# Reshaping a minibinder against TsaE

The target was TsaE, a tRNA threonylcarbamoyladenosine biosynthesis protein from the Bacteroidota/Chlorobiota group: MIIYTNSEEETIHTAEKFAAGLTPGDIVALYGDLGTGKTEFTKGICNYFGVEEIVTSPTFTIVNKYNAKINKKPLTIYHIDLYRLEKEAELLEIGFNEYLNDDEAITIIEWSDRTNQIPTRSIKVKIMYKPDEDDFRIIEIIHPELEEIGV

The starting design was a 68-residue minibinder: SKEARRKRRIRIARHFIRLLKDYRGMVEYYKRQAGDGELPELSRIYREADAEIKELERMLAAVEAEGQ

Structure prediction before any mutation:
Amino acid sequence: MIIYTNSEEETIHTAEKFAAGLTPGDIVALYGDLGTGKTEFTKGICNYFGVEEIVTSPTFTIVNKYNAKINKKPLTIYHIDLYRLEKEAELLEIGFNEYLNDDEAITIIEWSDRTNQIPTRSIKVKIMYKPDEDDFRIIEIIHPELEEIGV
Amino acid sequence: SKEARRKRRIRIARHFIRLLKDYRGMVEYYKRQAGDGELPELSRIYREADAEIKELERMLAAVEAEGQ
């Protein structure tokens, strides 16, 4: 689906509404250039799940862990930023597959285009700006369970 | 299981329909404020959102019928 937003607040709100369909074990793969709103979309997901920590991209640590809640139960959110990834082997060193295989957590991956190891079961969110419209964003959301795969 | 996957697809389809309906409402709001130069594009965006809702509703109905 394609959704258009006209402000940071609208992007965050869209992400909050999107988050209502997420369950533990889900992976959200974020795509888009610097400044398009990937971190704002992450904030919206975290807001929905009751994260009270400050949500910022983990540029240095690569991975942040947030304490969240789903239906009054504890939920972990892993926030991964692949912007500084230089080699695919670095994914093994950070335990990337261990985060993706945690069926008690939701994993959000910024800069997902930096690797070919994004699982096909991931929900893809692509964020683009419209030329000549500073606050305008194009948000494409692709859920693998809703894609028509050729027979 | 096949039934678990079917139930998951129903839940996700219903959620995406709800998300798109909220979005279509927001596009309607922008159309009411649009100048003449912006209204044709916003009207196209509205129709595309509406068409995607109808496609998801068709898919949902087909998936629901598989369990009967």

The site brought together the target's first strand (M1 to Y4), the following helix (E10 to G21) and its C-terminal stretch (I141 onward). The binder's first helix lay across it, with the second helping at the edge.

All structures and binding effects here came from computation, not measurement. Each mutant was built on the best design so far, the working design, and compared with it. Substitutions were always in the binder, and the residues they touched were the target's.

## R8M and L19E

Binder R8 formed a salt bridge with target E145, and L19 packed against M1, I3, K17 and F18. The prediction for this pair was strongly unfavorable. No reliable pose emerged. Losing a charge pair or putting a carboxylate among greasy side chains could each have been responsible.

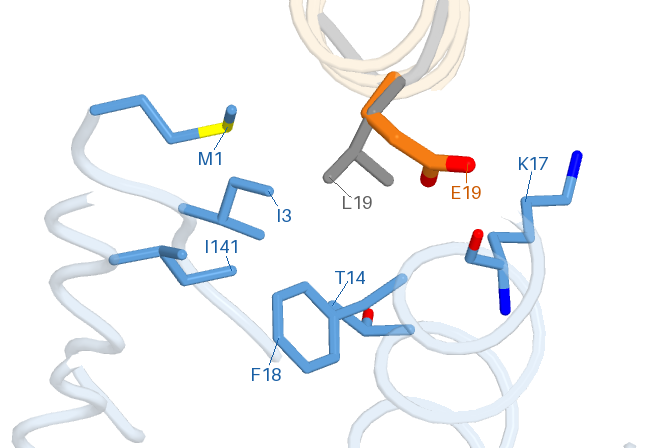
L19E overlaid on the earlier pose near M1, I3, K17 and F18, with the old side chain gray, the new one orange and target residues blue. Throughout, dashed lines are the polar contacts of just the one model drawn; the description keeps to bonds found in a majority of the models.

## L19E and L56F

Binder L19 sat in that same patch, while L56, on the second helix, grazed target L146. The mutant's predicted grip was about as tight as before, and it was not kept. E19 retained M1, I3 and K17 but lost F18, while F56 packed on M1 and L146. Glutamate at 19 was therefore tolerable in this pairing, perhaps offset by the new packing.

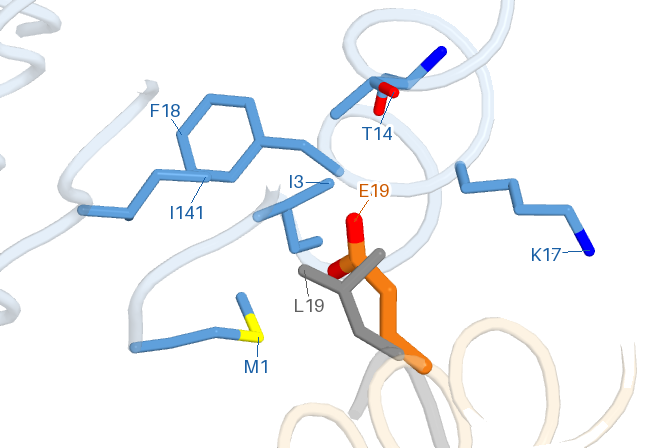
L19E beside target M1, I3, K17 and F18.

## I12Q and F16K

Binder I12 rested on target H143, E145 and L146, and F16 on M1, I141, H143 and L146. What these substitutions did, basically, was slash predicted binding. The model found no dependable pose, probably because neighboring hydrophobic anchors had both turned polar.

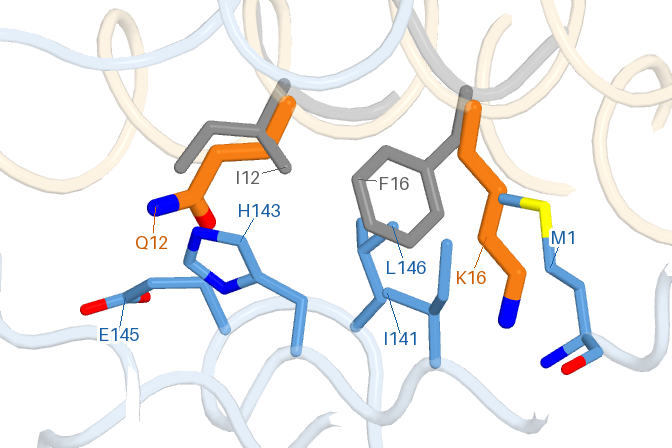
F16K and I12Q overlaid on the earlier pose near target M1, I141, H143, E145 and L146.

## M26R and L56W

Binder M26 brushed target Y4 and E10, and L56 brushed L146. The pair was flagged for a large predicted affinity loss. The binder could not be placed with confidence. Tryptophan's bulk or arginine's charge may have interfered, but the light original contacts explained little.

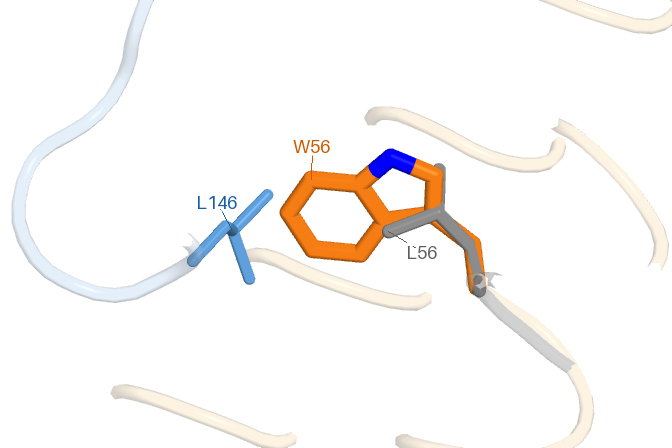
L56W overlaid on the earlier pose beside target L146.

## A13S and Y23T

Binder A13 lay just within reach of target L146, while Y23 packed on I3 and Y4 and hydrogen-bonded to Y4's backbone. This combination was computed to be unfavorable. S13 still grazed L146, but T23 only skimmed I2 and I3. Threonine was probably too short to stand in for tyrosine along the strand.

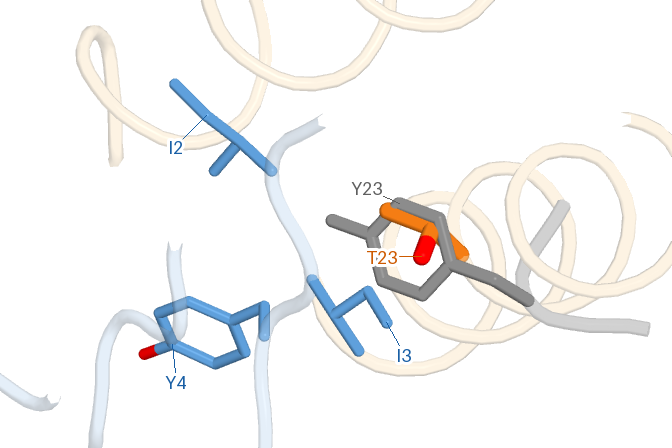
Y23T facing target I2, I3 and Y4.

## I12R, H15Y and Y30A

Binder I12 packed around target H143 and L146, H15 hydrogen-bonded to the backbone of K17, F18 and G21, and Y30 bonded to E10. The modelled grip was far looser than before. R12 gained salt bridges to target D26 and E145 but left L146. Y15 packed without the backbone bonds, and A30 lost touch altogether. New charge pairs apparently could not cover those losses.

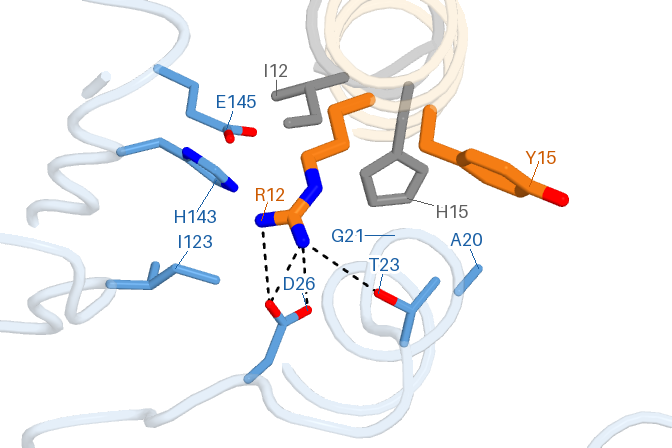
I12R and H15Y among target A20, G21, T23, D26, H143 and E145.

## I12Q and A13G

Binder I12 leaned on target H143, E145 and L146, with A13 only grazing L146. The predicted effect was a steep drop in binding. Q12 still packed on H143 and L146 and even added hydrogen bonds to G21 and H143. The contacts did not explain the drop, though burying an amide can be costly and glycine tends to destabilize helices.

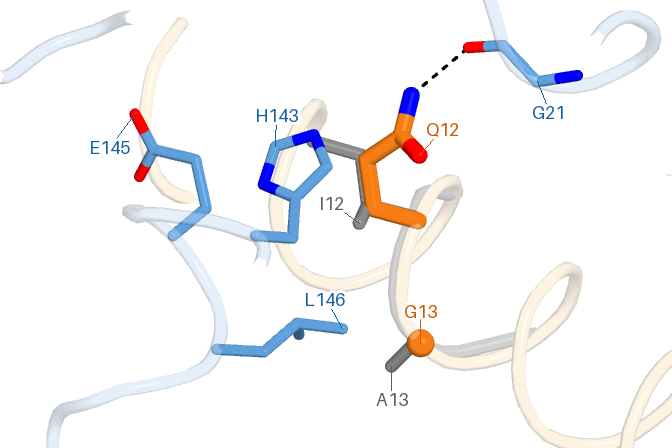
I12Q and A13G near target G21, H143, E145 and L146.

## F16Y and E52L

Binder F16 filled the space among target M1, I141, H143 and L146, and E52 lay against M1. The model flagged an affinity gain, and this became the working design. Y16 and L52 kept the same partners. Elsewhere, binder R9 gained a salt bridge to target E148, and binder D22 a hydrogen bond to target H13. Leucine may have suited the methionine better, but neither substitution could be credited alone.

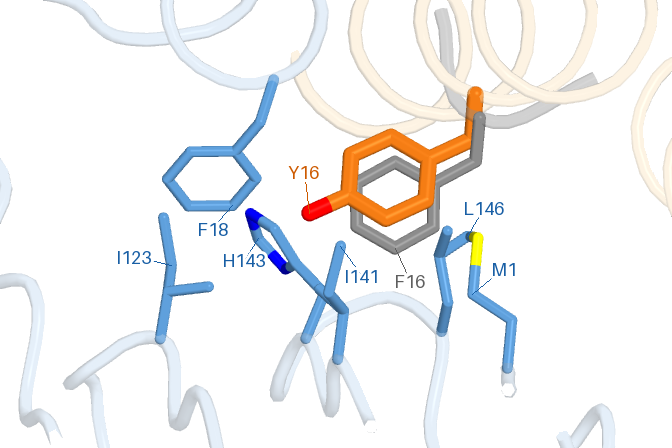
F16Y among target M1, F18, I141, H143 and L146.

## R11T and M26N

Binder R11 hydrogen-bonded to the backbone of target G21, and M26 now packed on E10. These changes were predicted to be highly unfavorable. Neither replacement held a steady contact. Both were likely too short to reach, and both favor helices less than the residues they replaced.

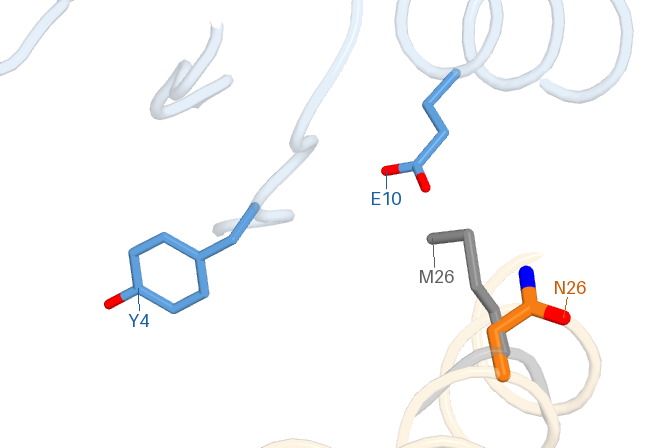
M26N near target Y4 and E10.

## A13I and I45Q

Binder A13 had no lasting contact at this point, while I45 packed on target Y4. The predicted grip was tighter than before, so both substitutions joined the working design. I13 grazed L146, and Q45 stayed on Y4. Binder L19 and Y23 regained packing on I3 and Y4 respectively, though Y23 lost its backbone bond. The benefit may have come from subtly reseating the first helix.

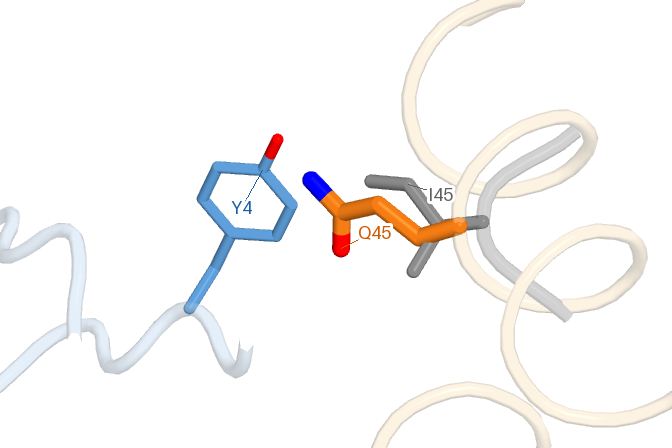
I45Q against target Y4.

## Q45M and L56R

Binder Q45 rested on target Y4, and L56 now packed on V151. What the pair did was sharply reduce modelled binding. M45 kept Y4, but R56 only skimmed M1 and L146, and binder L52 came off M1. A positive charge probably fitted poorly in this hydrophobic corner.

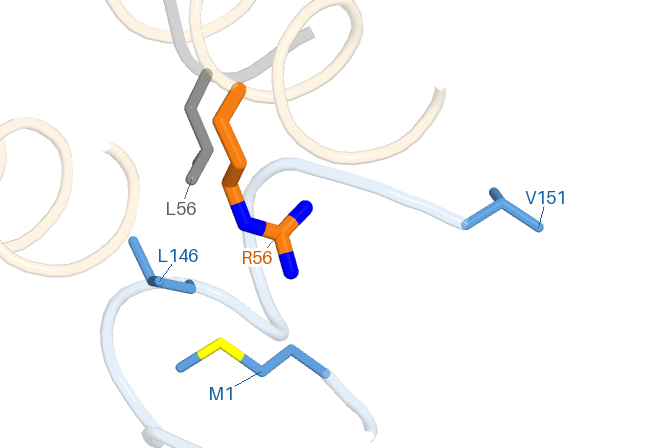
L56R near target M1, L146 and V151.

## H15F and E55N

Binder H15 packed on target F18, A20 and G21, bonding to the backbone of F18 and G21, while E55 brushed I149. This mutant drew a flag for predicted affinity loss. N55 made no steady contact. F15 preserved the packing but not the hydrogen bonds, suggesting that histidine's ring nitrogens mattered at the end of the target helix, where backbone carbonyls lack partners.

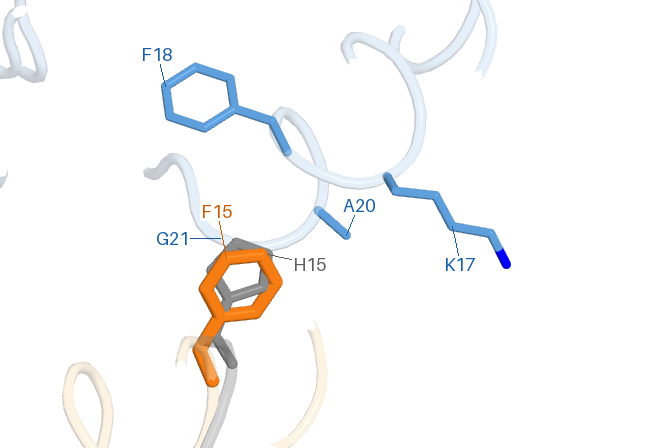
H15F beside target K17, F18, A20 and G21.

## E41D and L56F

Binder E41 no longer had a steady partner, and L56 sat on target V151. The computed verdict was unfavorable. D41 stayed out of contact, while F56 packed on M1 instead of V151 and binder L52 lost M1. The ring may have displaced its neighbor, and new salt bridges from binder R5 to E145 and E148 did not compensate.

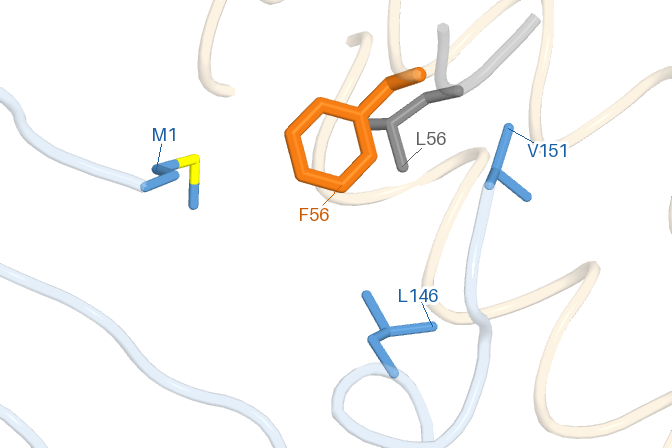
L56F near target M1, L146 and V151.

## H15L and Y16V

Binder H15 held the end of the target helix around G21, and Y16 packed on M1, I141, H143 and L146. The mutant's grip was predicted to be much looser. L15 kept only packing on G21, and V16 no longer reached I141. Giving up backbone bonds and aromatic bulk together probably weakened the center of the interface.

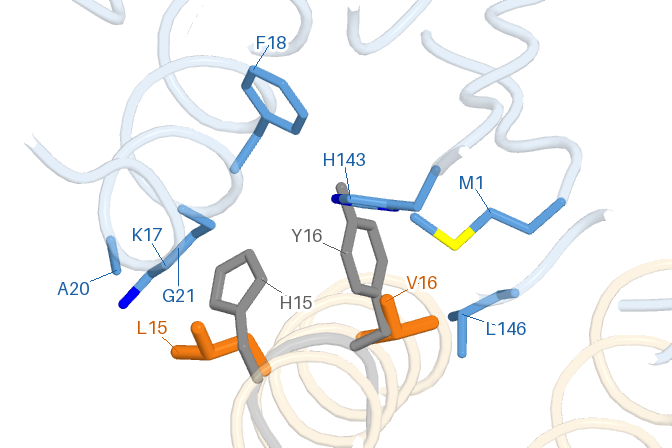
Y16V and H15L among target M1, F18, G21, H143 and L146.

## Y30F and E48F

Binder Y30 packed on and hydrogen-bonded to target E10, while E48 had no stable contact. In the model, the pair reduced binding. F30 still packed on E10 but lacked the hydroxyl to bond with it, and F48 merely grazed I2. The lost bond was a plausible cause, as was a large hydrophobic ring with little to cover.

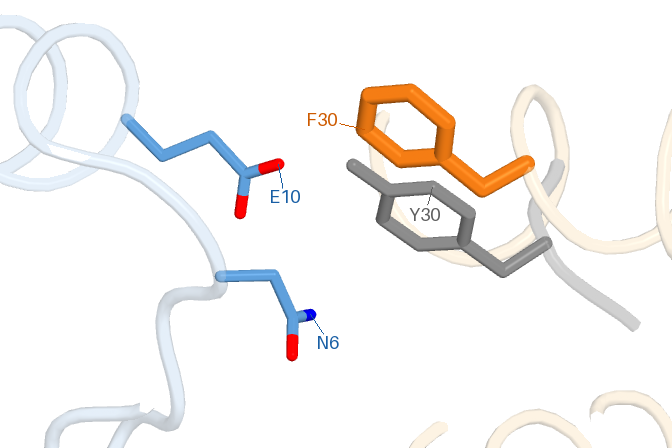
Y30F near target N6 and E10.

## H15D, Y23N and R44K

Binder H15 bonded to the backbone of target F18 and G21, Y23 packed on I3 and Y4, and R44 brushed Y4. The flag here was for a severe predicted loss of affinity. D15 hardly reached G21, N23 traded packing on Y4 for a backbone bond, and K44 lost contact. Aspartate normally cannot donate hydrogen bonds to carbonyls, which likely contributed.

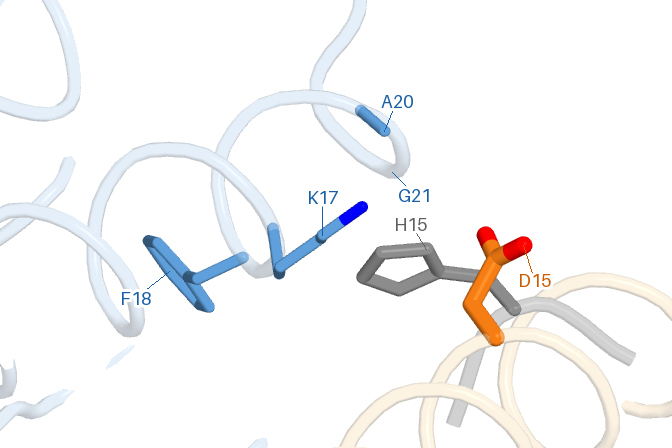
H15D facing target K17, F18, A20 and G21.

## L19F, M26E and L52D

Binder L19 packed on target I3, K17 and F18, M26 now skimmed H13 and T14, and L52 touched M1 and V151. The trio was predicted to be favorable and became the working design. F19 extended its packing to M1, T14 and I141, and E26 formed a salt bridge with K17, while D52 only grazed M1 and I2. A better-filled pocket and a complementary charge plausibly outweighed the lost leucine packing.

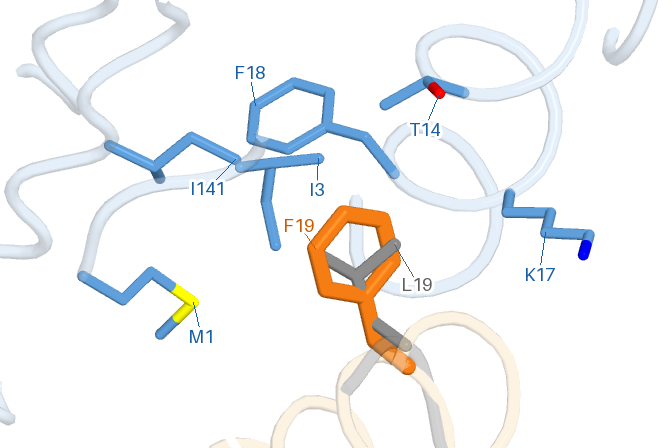
L19F among target M1, I3, T14, K17, F18 and I141.

## R11D, Y16W and Y30M

Binder R11 bonded to target G21's backbone, Y16 packed on M1, F18, I141, H143 and L146, and Y30 bonded to E10. The computed grip was looser than before. W16 kept the tyrosine's partners, but D11 lost contact, M30 only brushed N6, and binder H15 let go of F18. The missing hydrogen bonds seemed the likelier cause, though crowding by tryptophan remained possible.

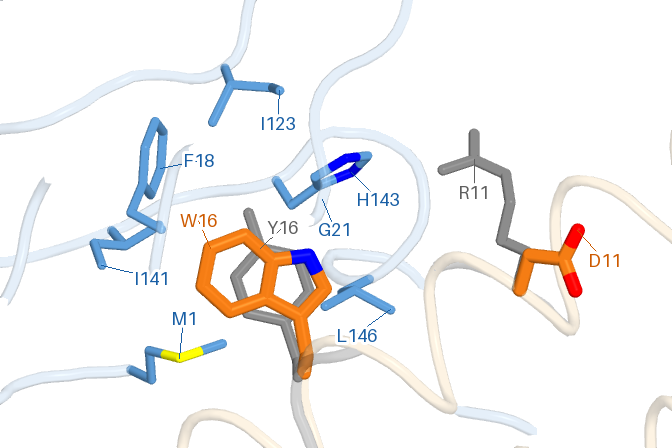
Y16W and R11D near target M1, F18, G21, I141, H143 and L146.

## R8I, Y16S and D52N

Binder R8 had no steady partner by now, Y16 occupied its pocket between target M1 and H143, and D52 grazed M1 and I2. The net effect was to reduce predicted binding. I8 stayed clear of the target and N52 picked up V151, but S16 only skimmed M1, H143 and L146. Serine probably left the pocket underfilled.

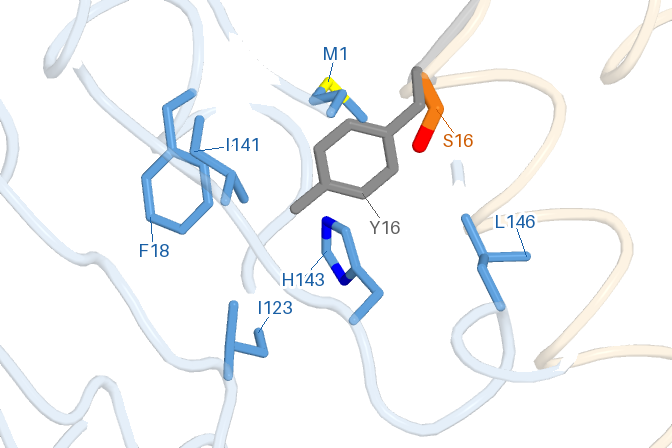
Y16S near target M1, F18, I141, H143 and L146.

## What TsaE wants from a binder

The best design overall carried A13I, F16Y, L19F, M26E, I45Q and E52D (by way of leucine). It had a confidently modelled interface and was predicted to bind far better than the start: SKEARRKRRIRIIRHYIRFLKDYRGEVEYYKRQAGDGELPELSRQYREADADIKELERMLAAVEAEGQ

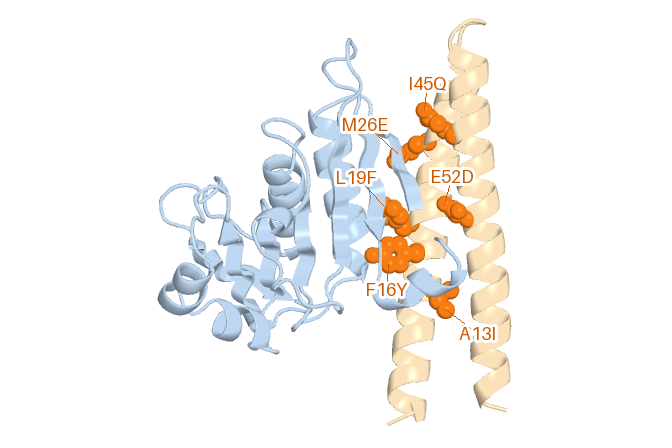
The final complex, with the target pale blue, the binder pale orange and side chains that differ from the start as orange spheres.

Because substitutions came in groups, the lessons for single positions were inferences. The predictions favored a hydrophobic core on the binder's first helix: isoleucine at 12 against target H143 and L146, and aromatic rings at 16 and 19 over M1, F18 and I141. Tyrosine at 23 extended that surface along I3 and Y4.

Around the core, they favored polar groups with the reach and chemistry to meet specific partners. Binder H15 and R11 bonded to the target backbone at F18 and G21, E26 paired with K17, and Y30 bonded to E10. On the second helix, leucine at 56 suited target L146 and V151, while positions 45 and 52 accepted polar residues.

The predictions argued against polar residues at 12, small or charged ones at 16, short ones at 11 and 23, and any tested replacement of H15 or Y30. Larger side chains at 56 never came with a gain, and extra salt bridges near target E145 did not rescue mutants that gave up packing or backbone hydrogen bonds.